# An antibody Fv against ribosomal protein bS18

An isoleucine at the end of a helix marks this site on bS18, a protein of the bacterial small ribosomal subunit. The starting antibody closes around it, with the heavy chain (HC) covering the nonpolar surface nearby and the light chain (LC) meeting the helix's polar side chains.

Target sequence: MTTANTNETAAAAAAKNRRNKKKKRVCAFCADNIDRIDYKDVARLRKYITERGKILPRRITGNCARHQRQLTKAIKRARQIALLPYTVE

Starting Fv: VH: QVQLVQSGAEVKKPGSSVKVSCKASGGNFRSWAIHWVRQAPGQGLEWMGIIEILVGNTYYNQRFKGRVTITADESTSTAYMELSSLRSEDTAVYYCARTDIDNPEGLFIDVWGQGTLVTVSS VL: DIVMTQTPLSLSVTPGQPASISCRSSQSLVNDDGDNQLHWYLQKPGQSPQLLIYEASNRFSGVPDRFSGSGSGTDFTLKISRVEAEDVGVYYCMQGLQPPYTFGQGTKLEIK

This is the structural model for those sequences.
Amino acid sequence: MTTANTNETAAAAAAKNRRNKKKKRVCAFCADNIDRIDYKDVARLRKYITERGKILPRRITGNCARHQRQLTKAIKRARQIALLPYTVE
Amino acid sequence: QVQLVQSGAEVKKPGSSVKVSCKASGGNFRSWAIHWVRQAPGQGLEWMGIIEILVGNTYYNQRFKGRVTITADESTSTAYMELSSLRSEDTAVYYCARTDIDNPEGLFIDVWGQGTLVTVSS
Amino acid sequence: DIVMTQTPLSLSVTPGQPASISCRSSQSLVNDDGDNQLHWYLQKPGQSPQLLIYEASNRFSGVPDRFSGSGSGTDFTLKISRVEAEDVGVYYCMQGLQPPYTFGQGTKLEIK
Repeated sequence: MTTANTNETAAAAAAKNRRNKKKKRVCAFCADNIDRIDYKDVARLRKYITERGKILPRRITGNCARHQRQLTKAIKRARQIALLPYTVE
Repeated sequence: QVQLVQSGAEVKKPGSSVKVSCKASGGNFRSWAIHWVRQAPGQGLEWMGIIEILVGNTYYNQRFKGRVTITADESTSTAYMELSSLRSEDTAVYYCARTDIDNPEGLFIDVWGQGTLVTVSS
Repeated sequence: DIVMTQTPLSLSVTPGQPASISCRSSQSLVNDDGDNQLHWYLQKPGQSPQLLIYEASNRFSGVPDRFSGSGSGTDFTLKISRVEAEDVGVYYCMQGLQPPYTFGQGTKLEIK
């Protein structure tokens, strides 16, 4: 970090970079080298569902777009066959 | 080859309970979901509920309002359906049926048991 | 609950002639993969139901090619190109998209 941008631009850029760093999450599935999300892996899928049964949005999960699409499909398929409960109980 | 073999016919009095068994063979029972479907004489098919064996979760049709209990025993590869507080309108053939959650072609019922006639008469 | 409506409820067909059965659902049966969760079963007299068509259009193993399924979303059709005596029974559509799973009322097919 240079002091050359200490006015609005330098301090704002540093603060913005810190907020962007905290918003950037490593996709957990990429980090684990998971190519295809297994809808039968109920314990993993549960981490991405709220207590009311809503699927967490990408901005909360930090997953890449590809894995987030797979995650949504896997959760809905697991619900379809009762691997995950349709309602929280 | 996959088979579902059900227990024999039963005659029951109103207010009692019945428990029908469904023994599975010829595959990996742990990867199955077992449905229960009934058919009153001359009527259509009515879905009662499901047990998914891998996790043990159940889902019941609310039409039965807590009178149905579905269980399974992995050690014997057998699913059970118990219907309590029997009424004459519960007279029906009760089927078990399976979906294989590992089937790459999709999730659907592909094997049915032979059916179990339950007659409720006073 | 998803309501499944079959038409006709009864069908009498001359051997060798085609038959067509309609099934309509109260909401779309397409899942997130784009697959229709609609299945067709035949219950022959005195027998358990047997799978004919899964996911609207795929013939199950061992099912003769005179049976075909079509449709998407809420409107589905089962066709038999040339009805044979062994085809008698009651035909059911079933939605497998979400519990409680539901069947149509059934279509009884007879030979006249």

That isoleucine is target I81, with residues numbered sequentially along each chain. All structures and outcomes here are predictions from a structural model, plausible but untested by experiment.

## HC L107D and LC G96H

HC L107, in CDR-H3, rests against target R77, Q80 and I81, while the backbone of LC G96, in CDR-L3, hydrogen-bonds to Q80. With aspartate and histidine in their places, the variant ranks far lower than the start. No reliable pose emerges. Burying a charge beside I81 or crowding Q80 could each be responsible.

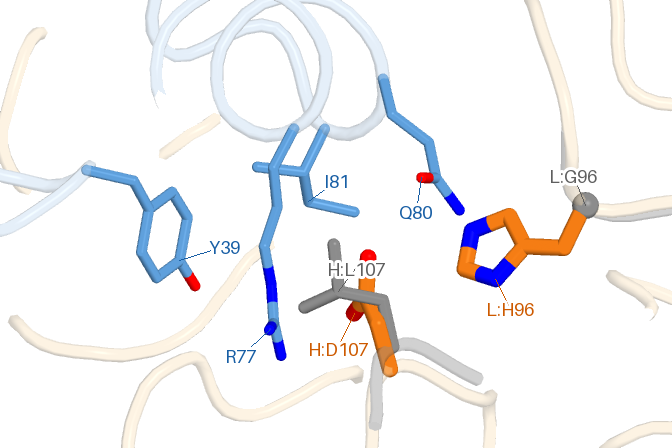
HC L107D and LC G96H are overlaid on the earlier pose, with old side chains gray, new ones orange, and target Y39, R77, Q80 and I81 blue. The close-ups each come from a single predicted structure, whose polar contacts are dashed; the text goes by what most predictions agree on, which may be fewer bonds.

## HC L54V and LC N31P

This variant shortens HC L54, which touches target L83 from CDR-H2, and puts proline at LC N31, which grazes target Q80 from CDR-L1. The calculation disfavors the pair and leaves its placement uncertain. Valine may fall short of L83, or proline may distort its loop.

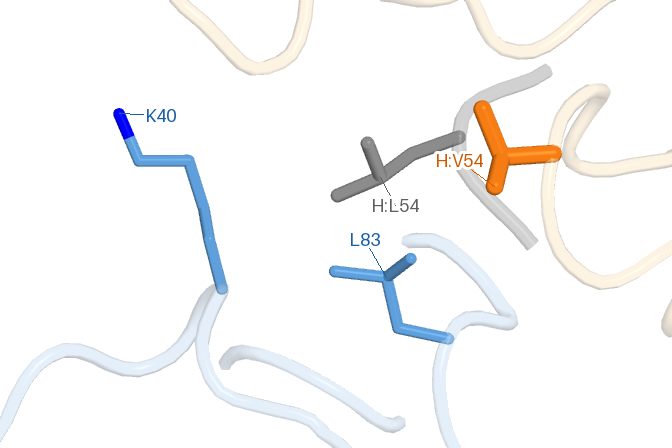
HC L54V is shown with target K40 and L83.

## LC D35N

LC D35, in CDR-L1, has no stable contact with the target. Exchanging its carboxylate for an amide gives a variant that ranks far higher and becomes the current lead.

The asparagine makes no lasting contact either. Elsewhere, HC E52 gains contact with target I81, HC N57 loses its hydrogen bond to target A82, and HC L107 leaves target Q80. These shifts do not explain the gain.

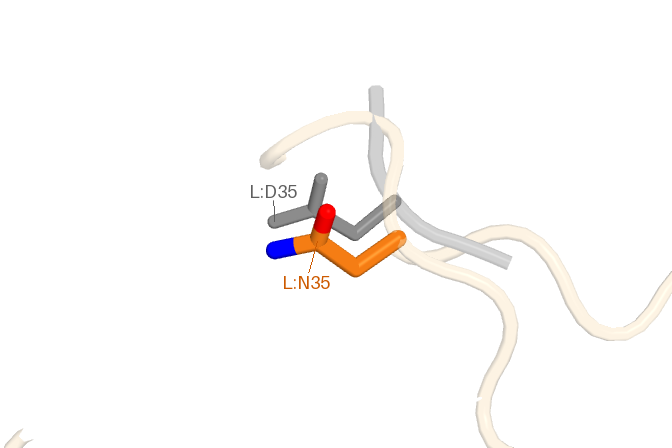
LC D35N is shown with no target residue near enough to draw.

## HC L107Q and LC Y101W

Glutamine replaces HC L107, which lies against target R77 and I81, and tryptophan replaces LC Y101, which hydrogen-bonds from CDR-L3 to the backbone of target Q80. The result is far inferior by the score, with no dependable pose. Added polarity beside I81 and loss of the tyrosine hydroxyl are both plausible causes.

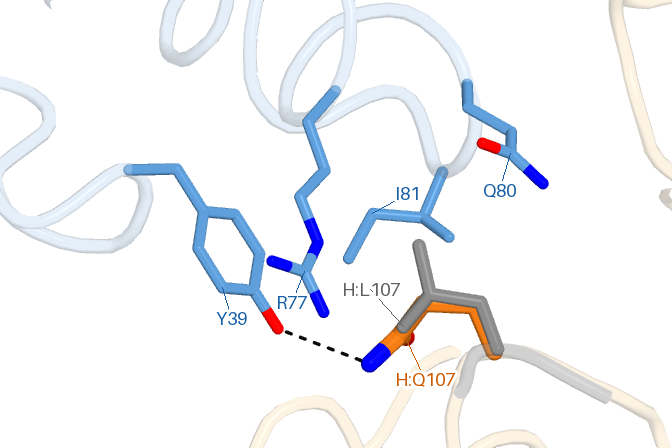
HC L107Q is shown with target Y39, R77, Q80 and I81.

## HC D102G and LC L97W

HC D102, in CDR-H3, leans on target K40 and forms a salt bridge with it, while LC L97, in CDR-L3, only brushes target Q80. Mutating them to glycine and tryptophan is strongly disfavored.

The tryptophan settles against Q80 as LC Q37 loses its packing there, and the glycine gives up K40, merely grazing target Y39. New hydrogen bonds from HC N57 and Y59 to the target backbone do not compensate. Lost K40 contact or a looser loop may be the cost, though the tryptophan could also contribute.

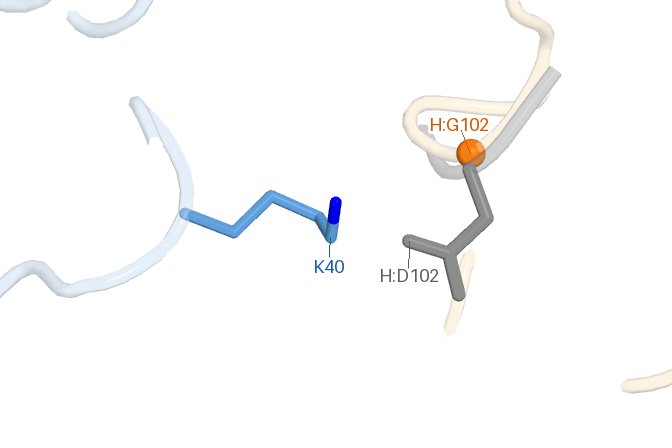
HC D102G is shown with target K40.

## HC I101F

HC I101, in CDR-H3, nestles among target K40, I81 and L83, and its backbone hydrogen-bonds to target Y39. Phenylalanine here ranks far lower. The model cannot place this variant with confidence, suggesting that a flat ring suits the spot less well than a branched aliphatic chain.

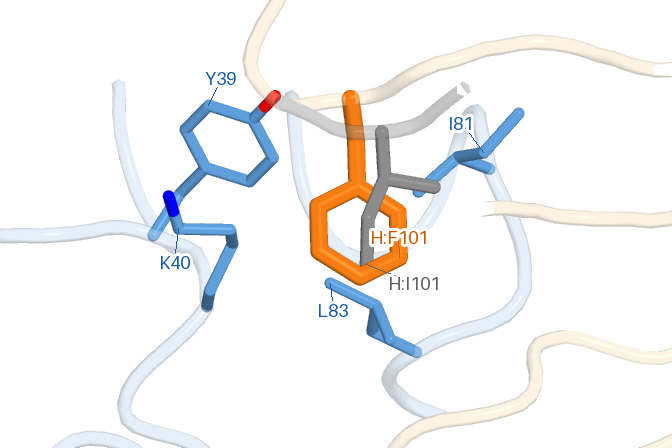
HC I101F is shown with target Y39, K40, I81 and L83.

## LC P99L

LC P99, in CDR-L3, lies against target Y86. The leucine variant is superior by the score and becomes the current lead.

Leucine keeps that contact, reaches target A82 and forms a backbone hydrogen bond to Y86. Unlike proline, it has a backbone NH to donate, which may account for part of the gain. HC I50 also meets target I81, and HC N57 and L107 recover their lost contacts, although HC E52 and LC Q37 lose some packing.

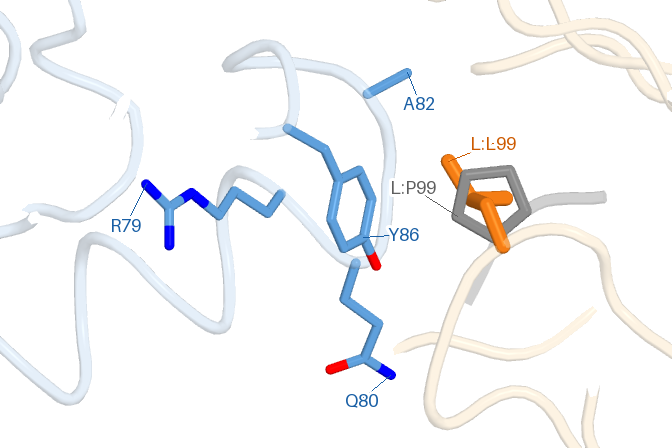
LC P99L is shown with target R79, Q80, A82 and Y86.

## LC L99Y

Tyrosine now replaces LC L99, which touches target A82 and Y86. The calculation strongly disfavors it. Although the tyrosine still touches Y86 and hydrogen-bonds to the target backbone at R79, Q80 and A82, the packing against A82 and the backbone bond to Y86 disappear. The new polar contacts apparently cannot replace leucine's fit.

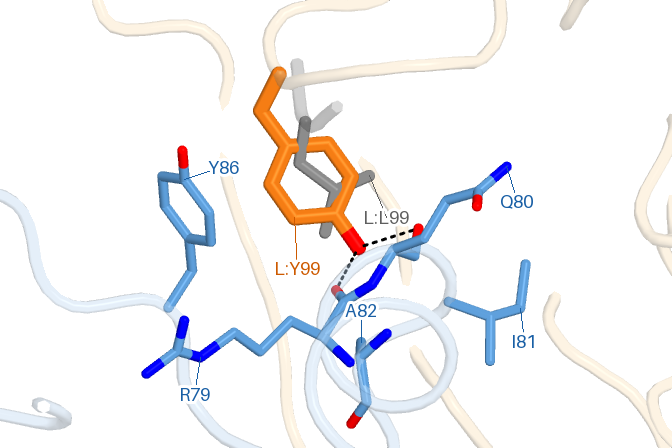
LC L99Y is shown with target R79, Q80, I81, A82 and Y86.

## HC E52A and HC D102N

Alanine replaces HC E52, which lies against target A82 and L83 from CDR-H2, and asparagine replaces HC D102, the salt-bridge partner of target K40. This variant ranks higher, and both mutations join the current lead.

Alanine still touches A82 and L83, while asparagine stays against K40 and hydrogen-bonds to it. Removing a charge from a nonpolar surface may help, and a neutral partner seems adequate for K40, but neither mutation can be credited alone.

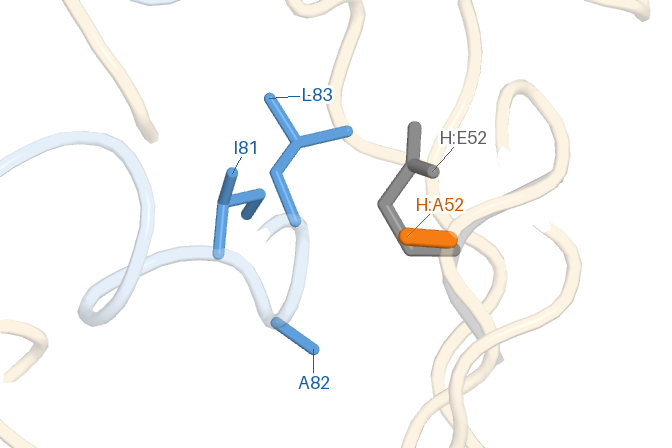
HC E52A is shown with target I81, A82 and L83.

## HC I50Y

HC I50, in CDR-H2, touches target I81 and A82. With tyrosine there, the design is far inferior by the score. No trustworthy pose results, perhaps because the ring finds too little room at the center of the interface.

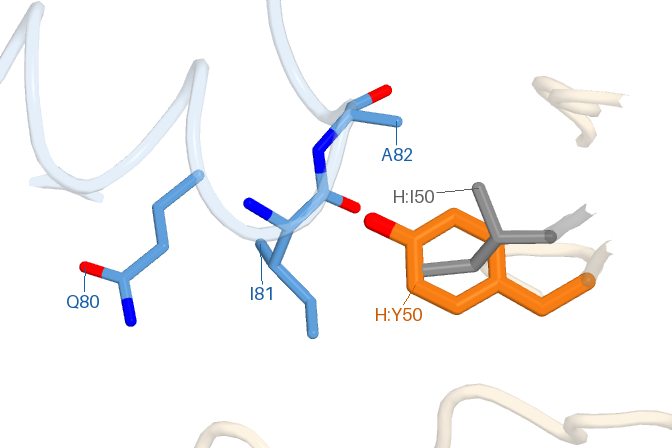
HC I50Y is shown with target Q80, I81 and A82.

## HC L107I

HC L107, against target R77, Q80 and I81, is exchanged for its isomer. The ranking is essentially unchanged, and the current lead keeps leucine. Isoleucine retains those contacts and adds target Y39, so either branching pattern appears to fit.

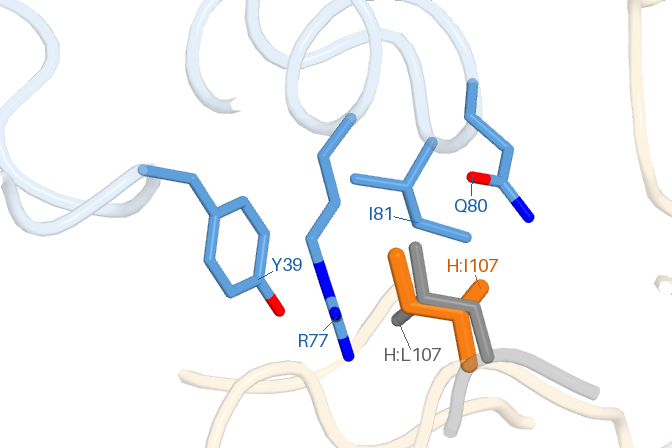
HC L107I is shown with target Y39, R77, Q80 and I81.

## LC N35D

LC N35, still without a stable target contact, reverts to aspartate. The variant ranks about level with the current lead, which retains asparagine. Aspartate also fails to engage the target. The large earlier advantage of the amide thus does not recur in this background, and the contacts do not say why.

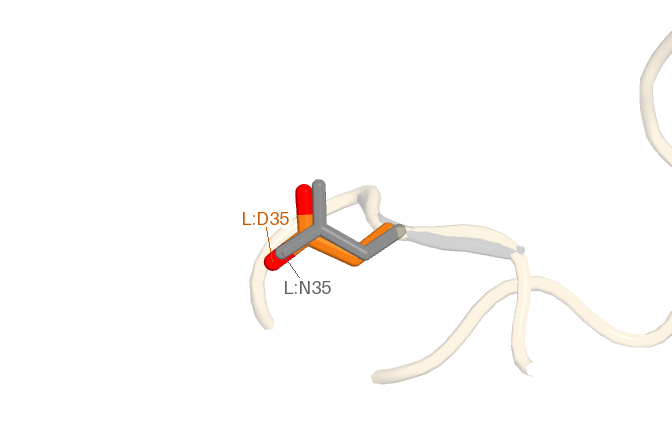
LC N35D is shown with no target residue near enough to draw.

## HC I50V

Valine trims a methyl group from HC I50, which contacts target I81 and A82. The calculation has no clear preference, and isoleucine stays. Valine only skims A82, which suggests that the lost packing contributes little.

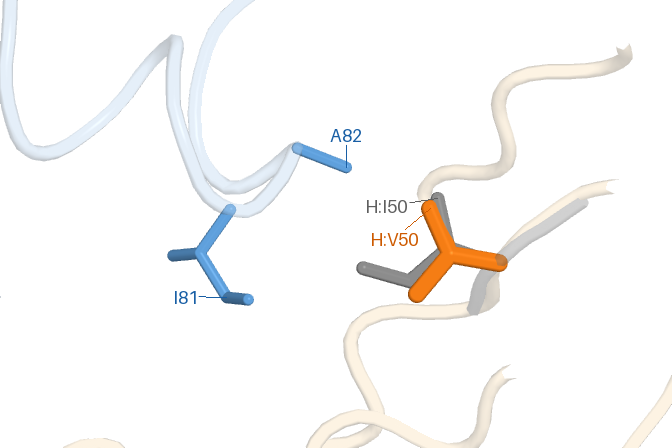
HC I50V is shown with target I81 and A82.

## HC A52L

HC A52, beside target A82 and L83, is enlarged to leucine. The variant ranks far lower. Leucine reaches target I81 and L83, but HC L54 loses L83, HC V55 loses target V42, and HC I101 loses I81. The added nonpolar bulk probably props its neighbors off the surface.

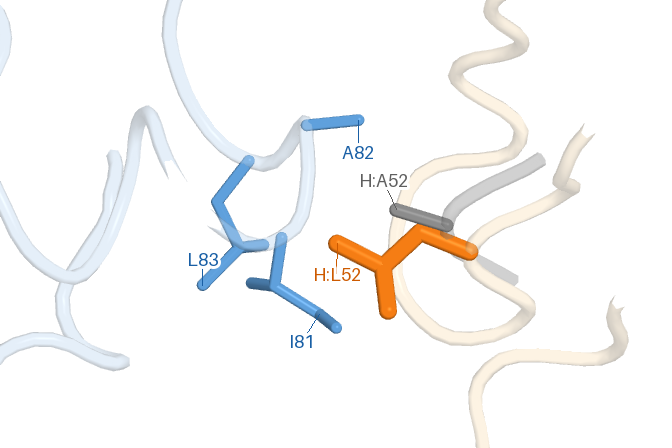
HC A52L is shown with target I81, A82 and L83.

## HC I101W

Tryptophan replaces HC I101, which sits among target K40, I81 and L83 and bonds through its backbone to target Y39. This variant is inferior by the score.

The indole keeps those contacts and also lies against Y39, but HC A33 and T99 lose I81, and LC D32 loses its packing against target K76. The ring seems to disturb the surrounding fit. Size alone is an unlikely explanation, since the smaller phenylalanine causes a steeper drop, albeit in an earlier background.

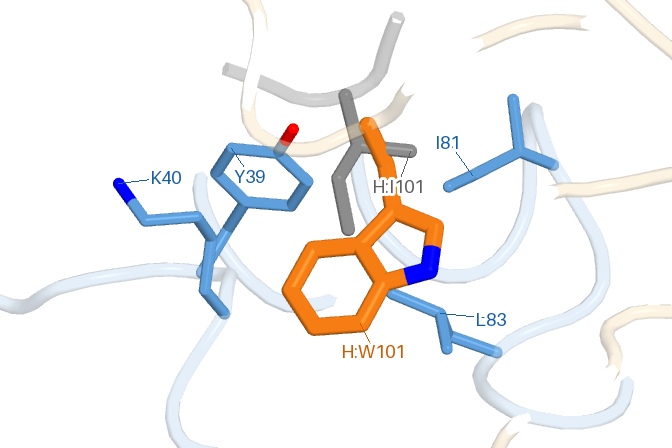
HC I101W is shown with target Y39, K40, I81 and L83.

## The design with LC D35N, LC P99L, HC E52A and HC D102N

The best design carries these four mutations. It ranks far higher than the start, and its interface is predicted with confidence.

Final Fv: VH: QVQLVQSGAEVKKPGSSVKVSCKASGGNFRSWAIHWVRQAPGQGLEWMGIIAILVGNTYYNQRFKGRVTITADESTSTAYMELSSLRSEDTAVYYCARTDINNPEGLFIDVWGQGTLVTVSS VL: DIVMTQTPLSLSVTPGQPASISCRSSQSLVNDDGNNQLHWYLQKPGQSPQLLIYEASNRFSGVPDRFSGSGSGTDFTLKISRVEAEDVGVYYCMQGLQLPYTFGQGTKLEIK

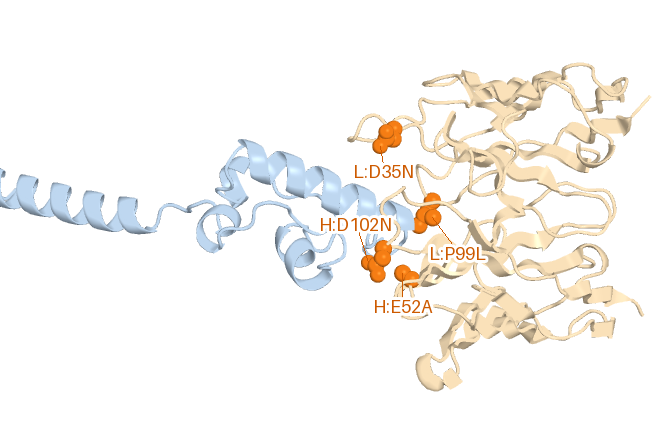
The final complex shows the target in pale blue and the binder in pale orange, with mutated side chains as orange spheres.

## What bS18 asks of a binder

The predictions favor a close aliphatic cover over target I81, A82 and L83: isoleucine at HC 101, leucine or isoleucine at HC 107, isoleucine or valine at HC 50, and alanine at HC 52. Leucine at LC 99 extends this cover while its backbone bonds to target Y86.

Around that core, the favored design keeps polar partners. LC Q37, G96 and Y101 hydrogen-bond to target Q80, LC D32 and D33 pair with target K76 and K73, and HC N57 bonds to the backbone of target A82 and L83. A neutral amide at HC 102 appears sufficient for target K40.

The calculation disfavors the aromatic rings tried at HC 50, HC 101 and LC 99, as well as leucine at HC 52. Polar residues at HC 107 and glycine at HC 102 are also suspect, though they appear only in paired mutations. On this surface, a new contact is generally not favored when it costs the neighboring residues theirs.